# Side-chain swaps in a nanobody against PTS sugar transporter subunit IIB

The target was PTS sugar transporter subunit IIB from Vagococcus.

Target sequence: MYRIMLACAGGMSTSLLATSMRKAGDEMGIEMTVAAMPVGNVAAVREDIDILLIGPQVRYQIEQVKKIYQELPVTVQVIDSLDYGRMLGEKVLKQALETYKLERGRD

Starting nanobody, numbered sequentially along the chain: QVQLQESGGGLVEAGGSLRLSCLGSGLFFSIFVVGWFRQAPGKEREFVASIERDTGFANYADSVKGRFTISRDNAKNTVYLQMSSLKPEDTAVYYCAGLTKDVERVWGQGTQVTVSS

Co-folded model of the target and the binder:
Amino acid sequence: MYRIMLACAGGMSTSLLATSMRKAGDEMGIEMTVAAMPVGNVAAVREDIDILLIGPQVRYQIEQVKKIYQELPVTVQVIDSLDYGRMLGEKVLKQALETYKLERGRD
Amino acid sequence: QVQLQESGGGLVEAGGSLRLSCLGSGLFFSIFVVGWFRQAPGKEREFVASIERDTGFANYADSVKGRFTISRDNAKNTVYLQMSSLKPEDTAVYYCAGLTKDVERVWGQGTQVTVSS
Repeated sequence: MYRIMLACAGGMSTSLLATSMRKAGDEMGIEMTVAAMPVGNVAAVREDIDILLIGPQVRYQIEQVKKIYQELPVTVQVIDSLDYGRMLGEKVLKQALETYKLERGRD
Repeated sequence: QVQLQESGGGLVEAGGSLRLSCLGSGLFFSIFVVGWFRQAPGKEREFVASIERDTGFANYADSVKGRFTISRDNAKNTVYLQMSSLKPEDTAVYYCAGLTKDVERVWGQGTQVTVSS
């Protein structure tokens, strides 16, 4: 079970990416959830998620995110701007899951 | 093709320090996260530390927090693991691993670290 949060500025692109990620996860047989929230709200979920993906438009807030998440067992990444703009949910999901595994010594 | 090469291993007395290096080869190094792992004889490989290329966001295993520091030098395509206050339990082959943007995991060949008591 992977609990994935997208922290973005909001809008249609975020919803489409989340939907694309859910579809890819379903096709790969992965038990997961994908939700989204404004980046300013990420402290509220710090004990409830496994992966936090930061939208490229709010990348400038990464230092604030580090203050909250640096000591937590949560994988934090910034989404590549091209992958976000192209709604490449499968690629975003695979990168997130493989980073999660790498950080925990898993294959 | 991306290749990773570790260096800096050796023999050191307990309480000592070593700095390991992980050099990425290739003109267009594409690794976006690098991790250090270690494996002692007869044990499973375990996570030590990781760093993201773009953000510098670092993670550490509990067993090394406060003693090891991971860093990177983007101009040299190198990731470092500064190890301090070394213990005999830190004896292992240390590997760096990277994850490419195409979601391929790349491993180095390893460097031996031996901590004598």

All structures and binding effects described here came from computation rather than measurement.

## F57S

In simulations of the complex, the F57S mutant bound less favorably than the starting design, which remained the incumbent. In the binder's CDR2, F57 had packed against target residues K66, Y69, Q70 and V76. Serine reached only K66, and the binder's T55 lost its backbone hydrogen bond to that lysine. A small polar side chain apparently could not cover the surface that the ring had spanned.

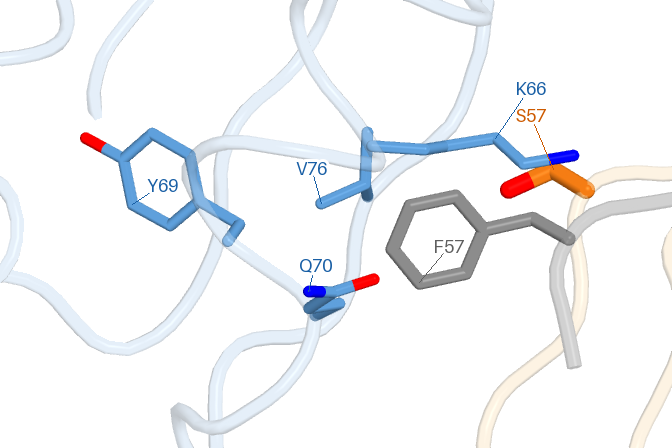
F57S beside target K66, Y69, Q70 and V76, with the old side chain gray, the new one orange and target residues blue. Here and below, any dashes link polar atoms that lie close in one sampled model; a bond that most other predictions lack is treated as absent in the text.

## T55I and A58S

With T55I and A58S introduced into CDR2, predicted affinity rose, and this mutant became the incumbent. Isoleucine kept threonine's packing on target I62 and V78 and its backbone hydrogen bond to K66, while adding packing on K66. Trading a hydroxyl for more hydrocarbon plausibly suited these greasy neighbors. S58, like alanine, made a backbone hydrogen bond to target Q70.

Nearby, the binder's S50 gained a hydrogen bond to target E103, and the binder's E52 no longer lay close to that like charge. Neither swap was tested alone, so the credit could not be divided.

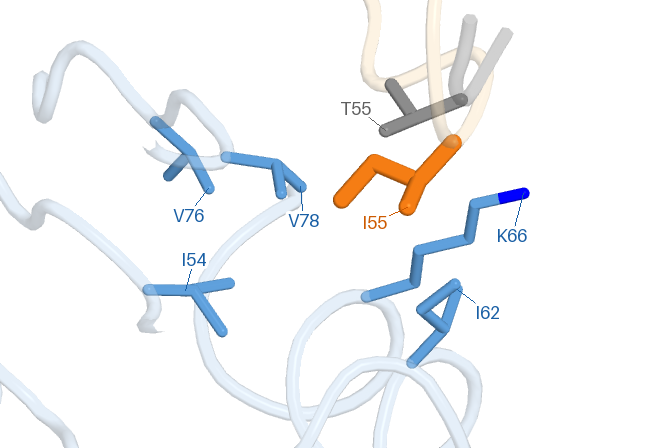
T55I among target I54, I62, K66, V76 and V78.

## E52M

Relative to the incumbent, E52M was predicted to bind better, and it was carried forward. The CDR2 glutamate had only grazed target V76, whereas methionine packed against Q77 on the same strand. A charged group is costly to shield from water unless it finds a partner, so a flexible, neutral side chain probably fitted this spot better.

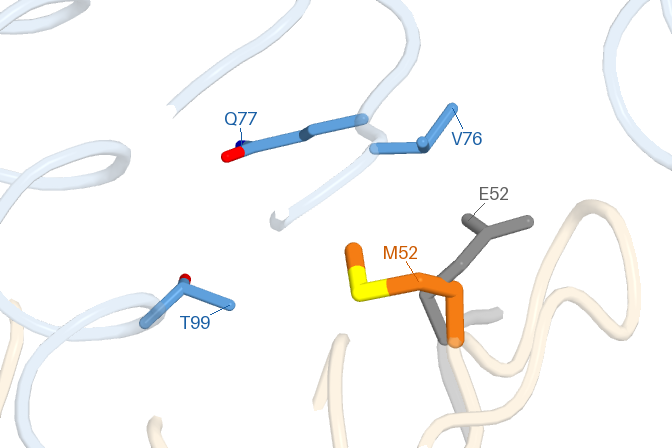
E52M near target V76, Q77 and T99.

## V33L

In the modelled complex, the V33L mutant bound far less favorably than the incumbent and was discarded. Valine in CDR1 had packed on T99 of a target helix. Leucine touched both T99 and L102, and the binder's D102 gained a salt bridge with target K91. These added contacts did not explain the loss, although a longer side chain may have been hard to accommodate.

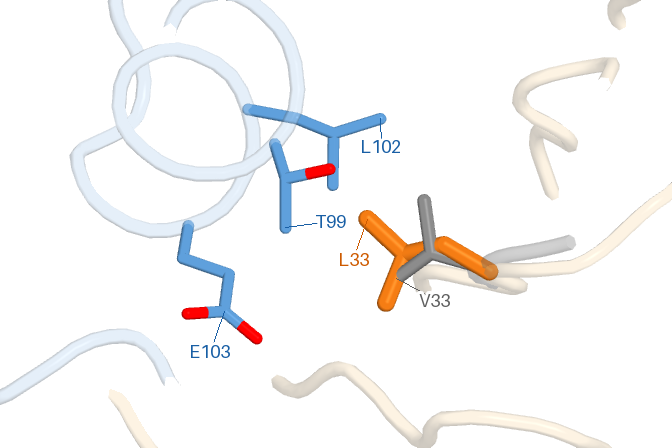
V33L beside target T99, L102 and E103.

## D54F

The D54F swap sharply lowered predicted affinity and was dropped. The CDR2 aspartate had brushed target R59 and V78, and phenylalanine merely brushed R59. Elsewhere, the binder's V33 lost its packing on target T99, while the binder's K101 gained a salt bridge with target D80. The ring found no surface to cover, and removing a negative charge near an arginine may also have hurt.

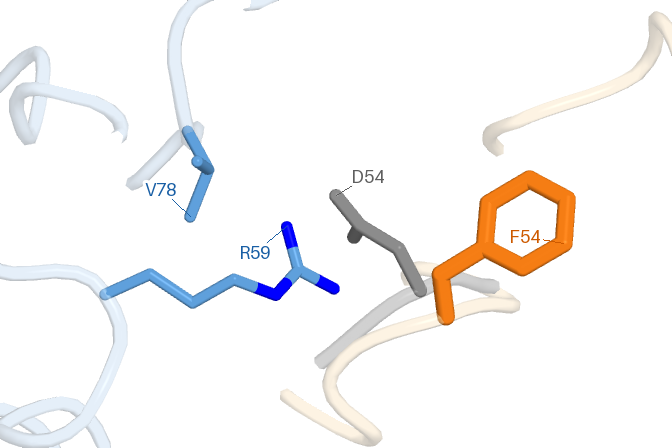
D54F near target R59 and V78.

## F57M

Compared with the incumbent, F57M was expected to bind worse, so phenylalanine stayed. Methionine preserved the packing on target K66, Y69 and V76 but did not reach Q70. Together with the serine result, this suggested that hydrophobicity alone was insufficient and that the site preferred a broad, flat ring.

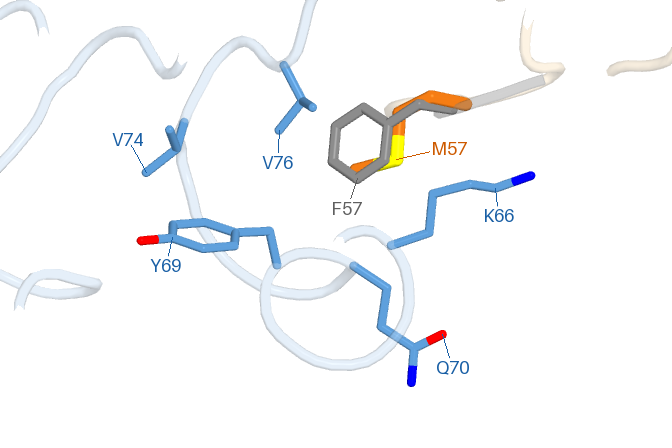
F57M among target K66, Y69, Q70, V74 and V76.

## G35N

Simulated with the target, the G35N mutant bound much less favorably than the incumbent and was set aside. The CDR1 glycine had made only glancing contact with target L102. Asparagine hydrogen-bonded to the backbone of target G85, but with the nanobody in a different pose. Glycine has no side chain, and the original arrangement may have left no room for one.

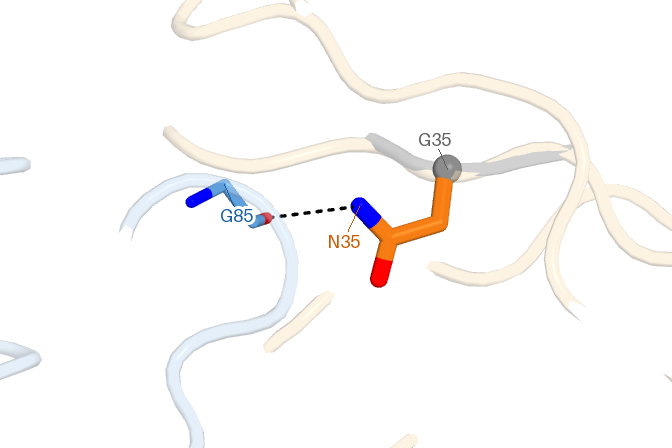
G35N and target G85, with the old binder laid onto the new pose.

## V103K

With V103K introduced into CDR3, computed affinity fell steeply, and valine was retained. It had packed against K94, Q95 and E98 on the target helix. Lysine kept K94 and E98 but lost Q95, and it formed no salt bridge with the glutamate. The binder's K101 also lost its backbone hydrogen bond to target Q95. A compact nonpolar group seemed to sit better here than a long cation beside another lysine.

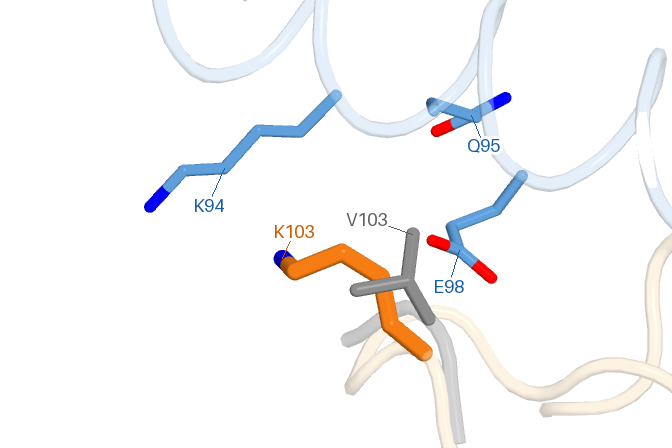
V103K against target K94, Q95 and E98.

## F32H

Relative to the incumbent, F32H was predicted to bind far worse and was not kept. Phenylalanine in CDR1 had packed on target Q95, and histidine added a hydrogen bond to that packing. However, the pose shifted: the binder's I55 lost target I62 and its backbone bond to K66, and the binder's F57 left Y69 while picking up I62 and V78. The new polar contact apparently did not repay the disturbance in CDR2.

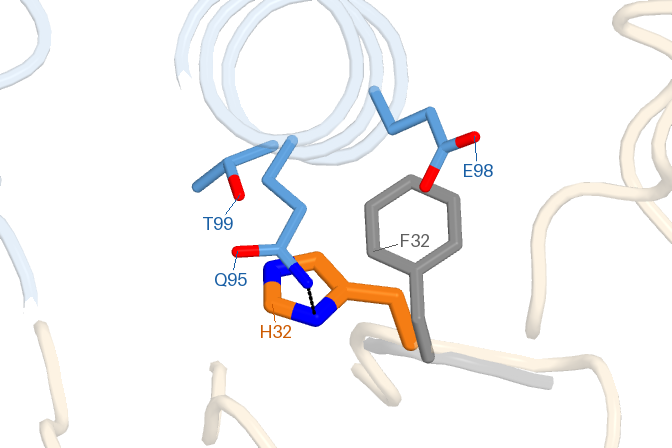
F32H near target Q95, E98 and T99, with the old binder laid onto the new pose.

## F57Y

In simulations, the F57Y mutant bound about as favorably as the incumbent, which kept its place. Tyrosine packed on target K66, Y69 and V76, gave up Q70, and hydrogen-bonded to the backbone of Y69 and V74. The tie supported a preference for an aromatic ring. The hydroxyl's new bonds perhaps only offset the lost packing and the cost of leaving water.

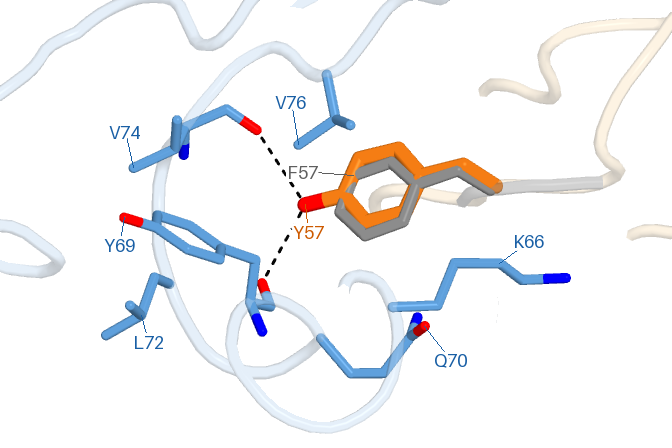
F57Y among target K66, Y69, Q70, L72, V74 and V76.

## I55D and F57K

When I55D and F57K were introduced together, predicted affinity dropped greatly, and both were rejected. I55 and F57 had covered a target patch that included I62, Y69, V76 and V78, but neither charged replacement held any steady contact. The pose shifted, and the binder's F47 and S50 lost their packing and hydrogen bond, respectively, with target E103. The pair seemed ill suited to a largely nonpolar patch, though their separate costs were unknown.

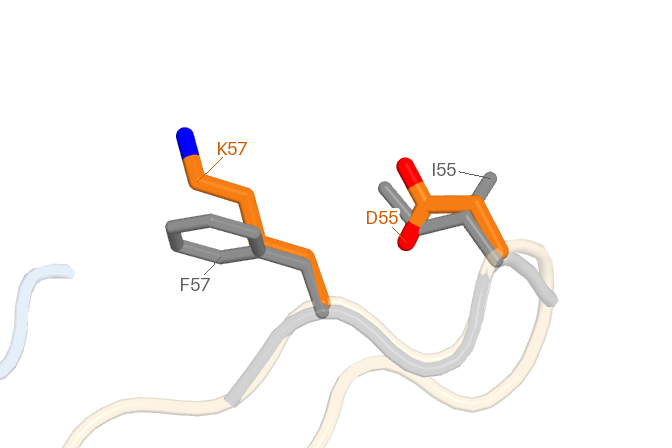
I55D and F57K, with the old binder laid onto the new pose and no target residue close enough to be drawn.

## G56Q and V103H

Against the incumbent, the mutant carrying G56Q and V103H was expected to bind worse, and neither swap was adopted. In CDR2, glycine had grazed target K66, whereas glutamine made a backbone hydrogen bond to R59. In CDR3, histidine gave up valine's contacts with target K94, Q95 and E98 to pack on and hydrogen-bond with target K101. The pose shifted, pulling the binder's I55 away from target I62, K66 and V78. Either swap could have been responsible.

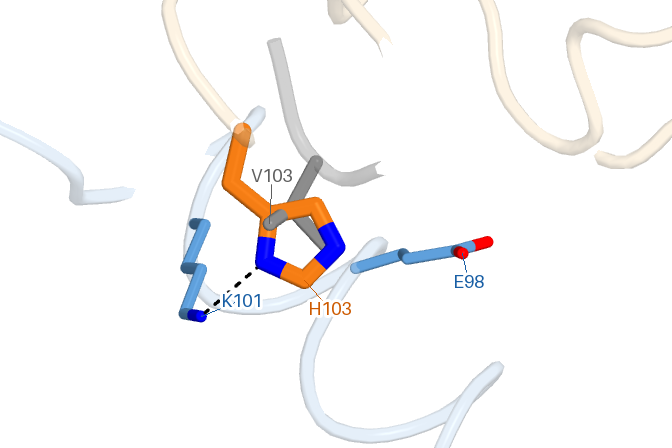
V103H near target E98 and K101, with the old binder laid onto the new pose.

## I55F

In the computed complex, the I55F mutant bound less favorably than the incumbent, so isoleucine remained. Phenylalanine kept the contacts with target I62, K66 and V78 and added packing on K66 and V76. Yet the binder's S50 traded its hydrogen bond to target E103 for one to that residue's backbone, N59 lost its bond to E103, and the binder's K101 lost its backbone bond to target Q95. The larger ring may have gained local packing at the expense of fit elsewhere.

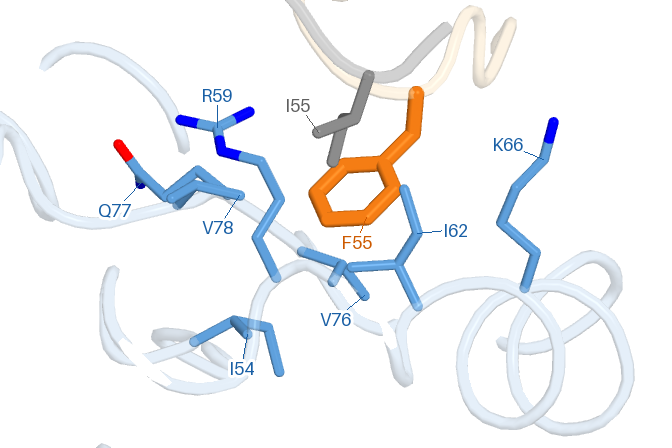
I55F among target I54, R59, I62, K66, V76, Q77 and V78.

## F32L

With F32L introduced, predicted affinity rose, making this mutant the new incumbent. Leucine packed on target Q95 just as phenylalanine had, and the visible gains lay elsewhere. The binder's V33, M52 and I55 added packing on target L102, T99 and V76, respectively. Since histidine had fared badly here, a smaller side chain seemed helpful only if it stayed nonpolar, perhaps because it let its neighbors settle closer.

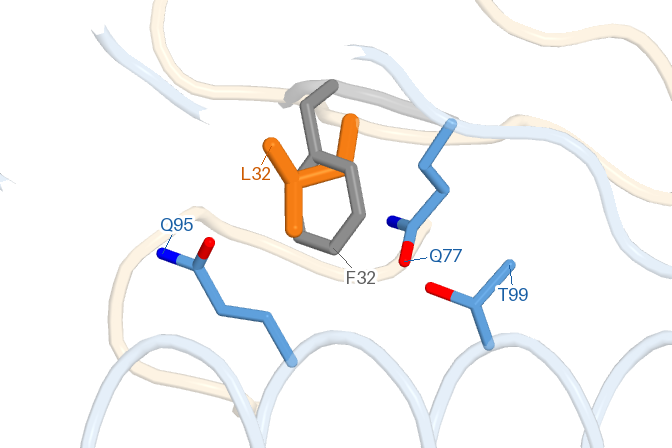
F32L near target Q77, Q95 and T99.

## L99R

Relative to the incumbent, L99R was predicted to bind far worse and was discarded. The CDR3 leucine had packed on E98 and T99 of the target helix. With arginine, no reliable placement of the nanobody emerged, so its contacts could not be read. A long, charged side chain may not have fitted leucine's space, despite the nearby glutamate.

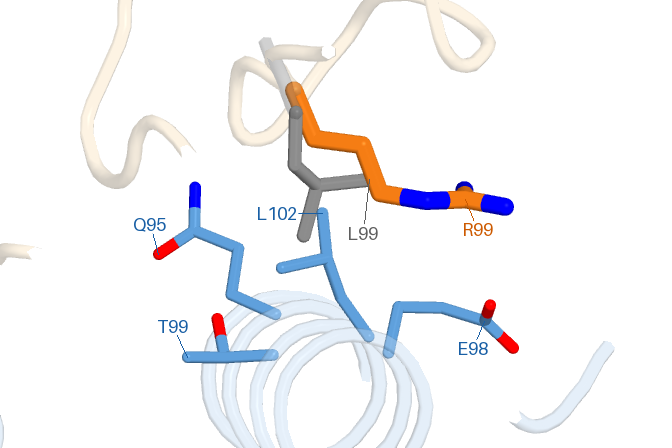
L99R near target Q95, E98, T99 and L102, with the mutant laid onto the earlier design's pose.

## V33R and V103A

In simulations, the mutant combining V33R and V103A bound far less favorably than the incumbent and was dropped. Arginine kept valine's packing on target T99 and L102, and added hydrogen bonds to Q77 and the V76 backbone and a salt bridge with E103. Alanine retained target K94 and E98 but lost Q95. The binder's S50, M52 and I55 each lost some packing. Crowding at binder position 33 would agree with the V33L result, but the shortened side chain at 103 could also have contributed.

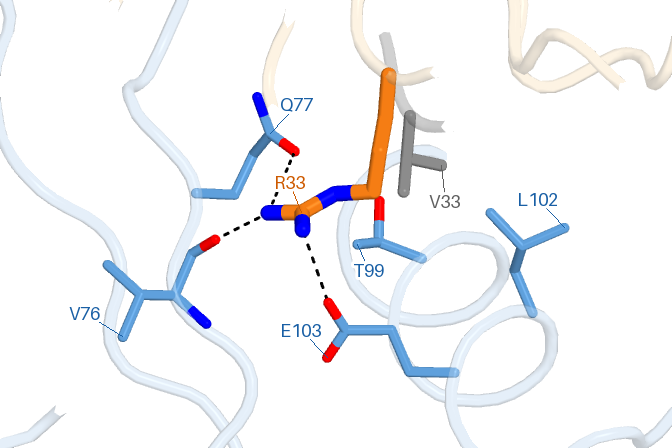
V33R among target V76, Q77, T99, L102 and E103.

## D54T and L99A

With D54T and L99A introduced, computed affinity fell sharply, and the incumbent stood. By this stage the binder's D54 formed a salt bridge with target R59, which threonine only grazed. Alanine at binder position 99 still touched target E98 but no longer T99. New salt bridges from the binder's K65 and R105 to target E71 and E98 did not compensate. Both swaps removed a plausible source of binding, so neither could be blamed alone.

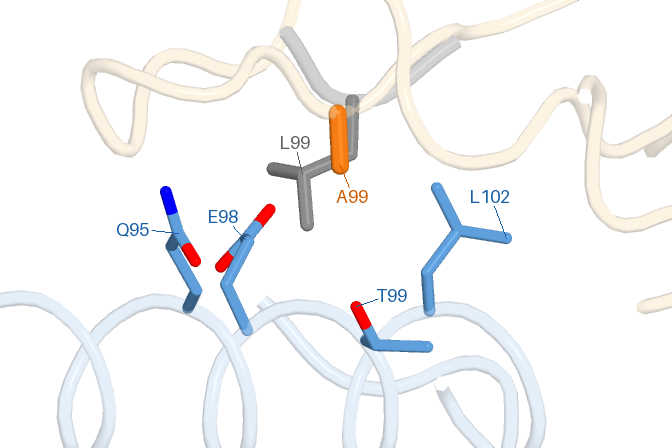
L99A beside target Q95, E98, T99 and L102.

## The final design

The best design overall carried F32L, E52M, T55I and A58S. It was predicted to bind far better than the starting nanobody, and its interface was modelled with confidence.

Final sequence: QVQLQESGGGLVEAGGSLRLSCLGSGLFFSILVVGWFRQAPGKEREFVASIMRDIGFSNYADSVKGRFTISRDNAKNTVYLQMSSLKPEDTAVYYCAGLTKDVERVWGQGTQVTVSS

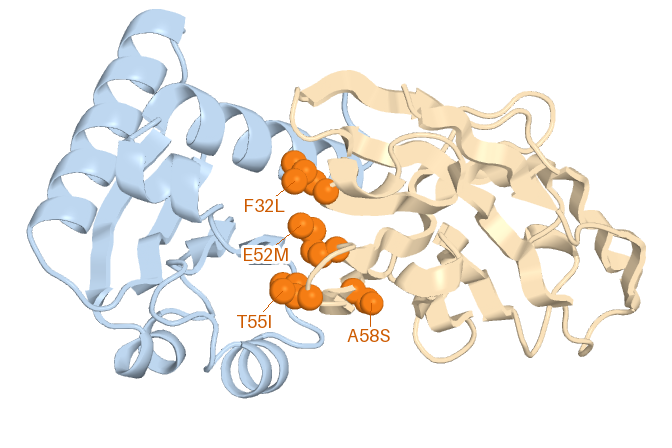
The whole final complex, with the target pale blue, the binder pale orange and the side chains that differ from the start as orange spheres.

## What this target wants from a binder

The predictions favored close nonpolar packing on two target surfaces. On the patch spanning I62, K66, Y69 and the V76 to V78 strand, they favored a binder with an aromatic ring at 57, either phenylalanine or tyrosine, and methionine over glutamate at 52. Isoleucine at 55 came in alongside serine at 58 and outperformed phenylalanine.

On the target helix running from K94 to E103, they favored modest aliphatic side chains on the binder: leucine at 32 and 99, and valine at 33 and 103. Polar contacts completed the modelled interface, with binder D54 pairing with target R59, and binder S50 and N59 hydrogen-bonding to target E103.

The predictions argued against placing charges at these packing positions, enlarging binder V33 or G35, shrinking F57 and replacing D54. Extra hydrogen bonds or salt bridges were no guarantee of improvement, and every mutant that moved the pose was predicted to bind worse.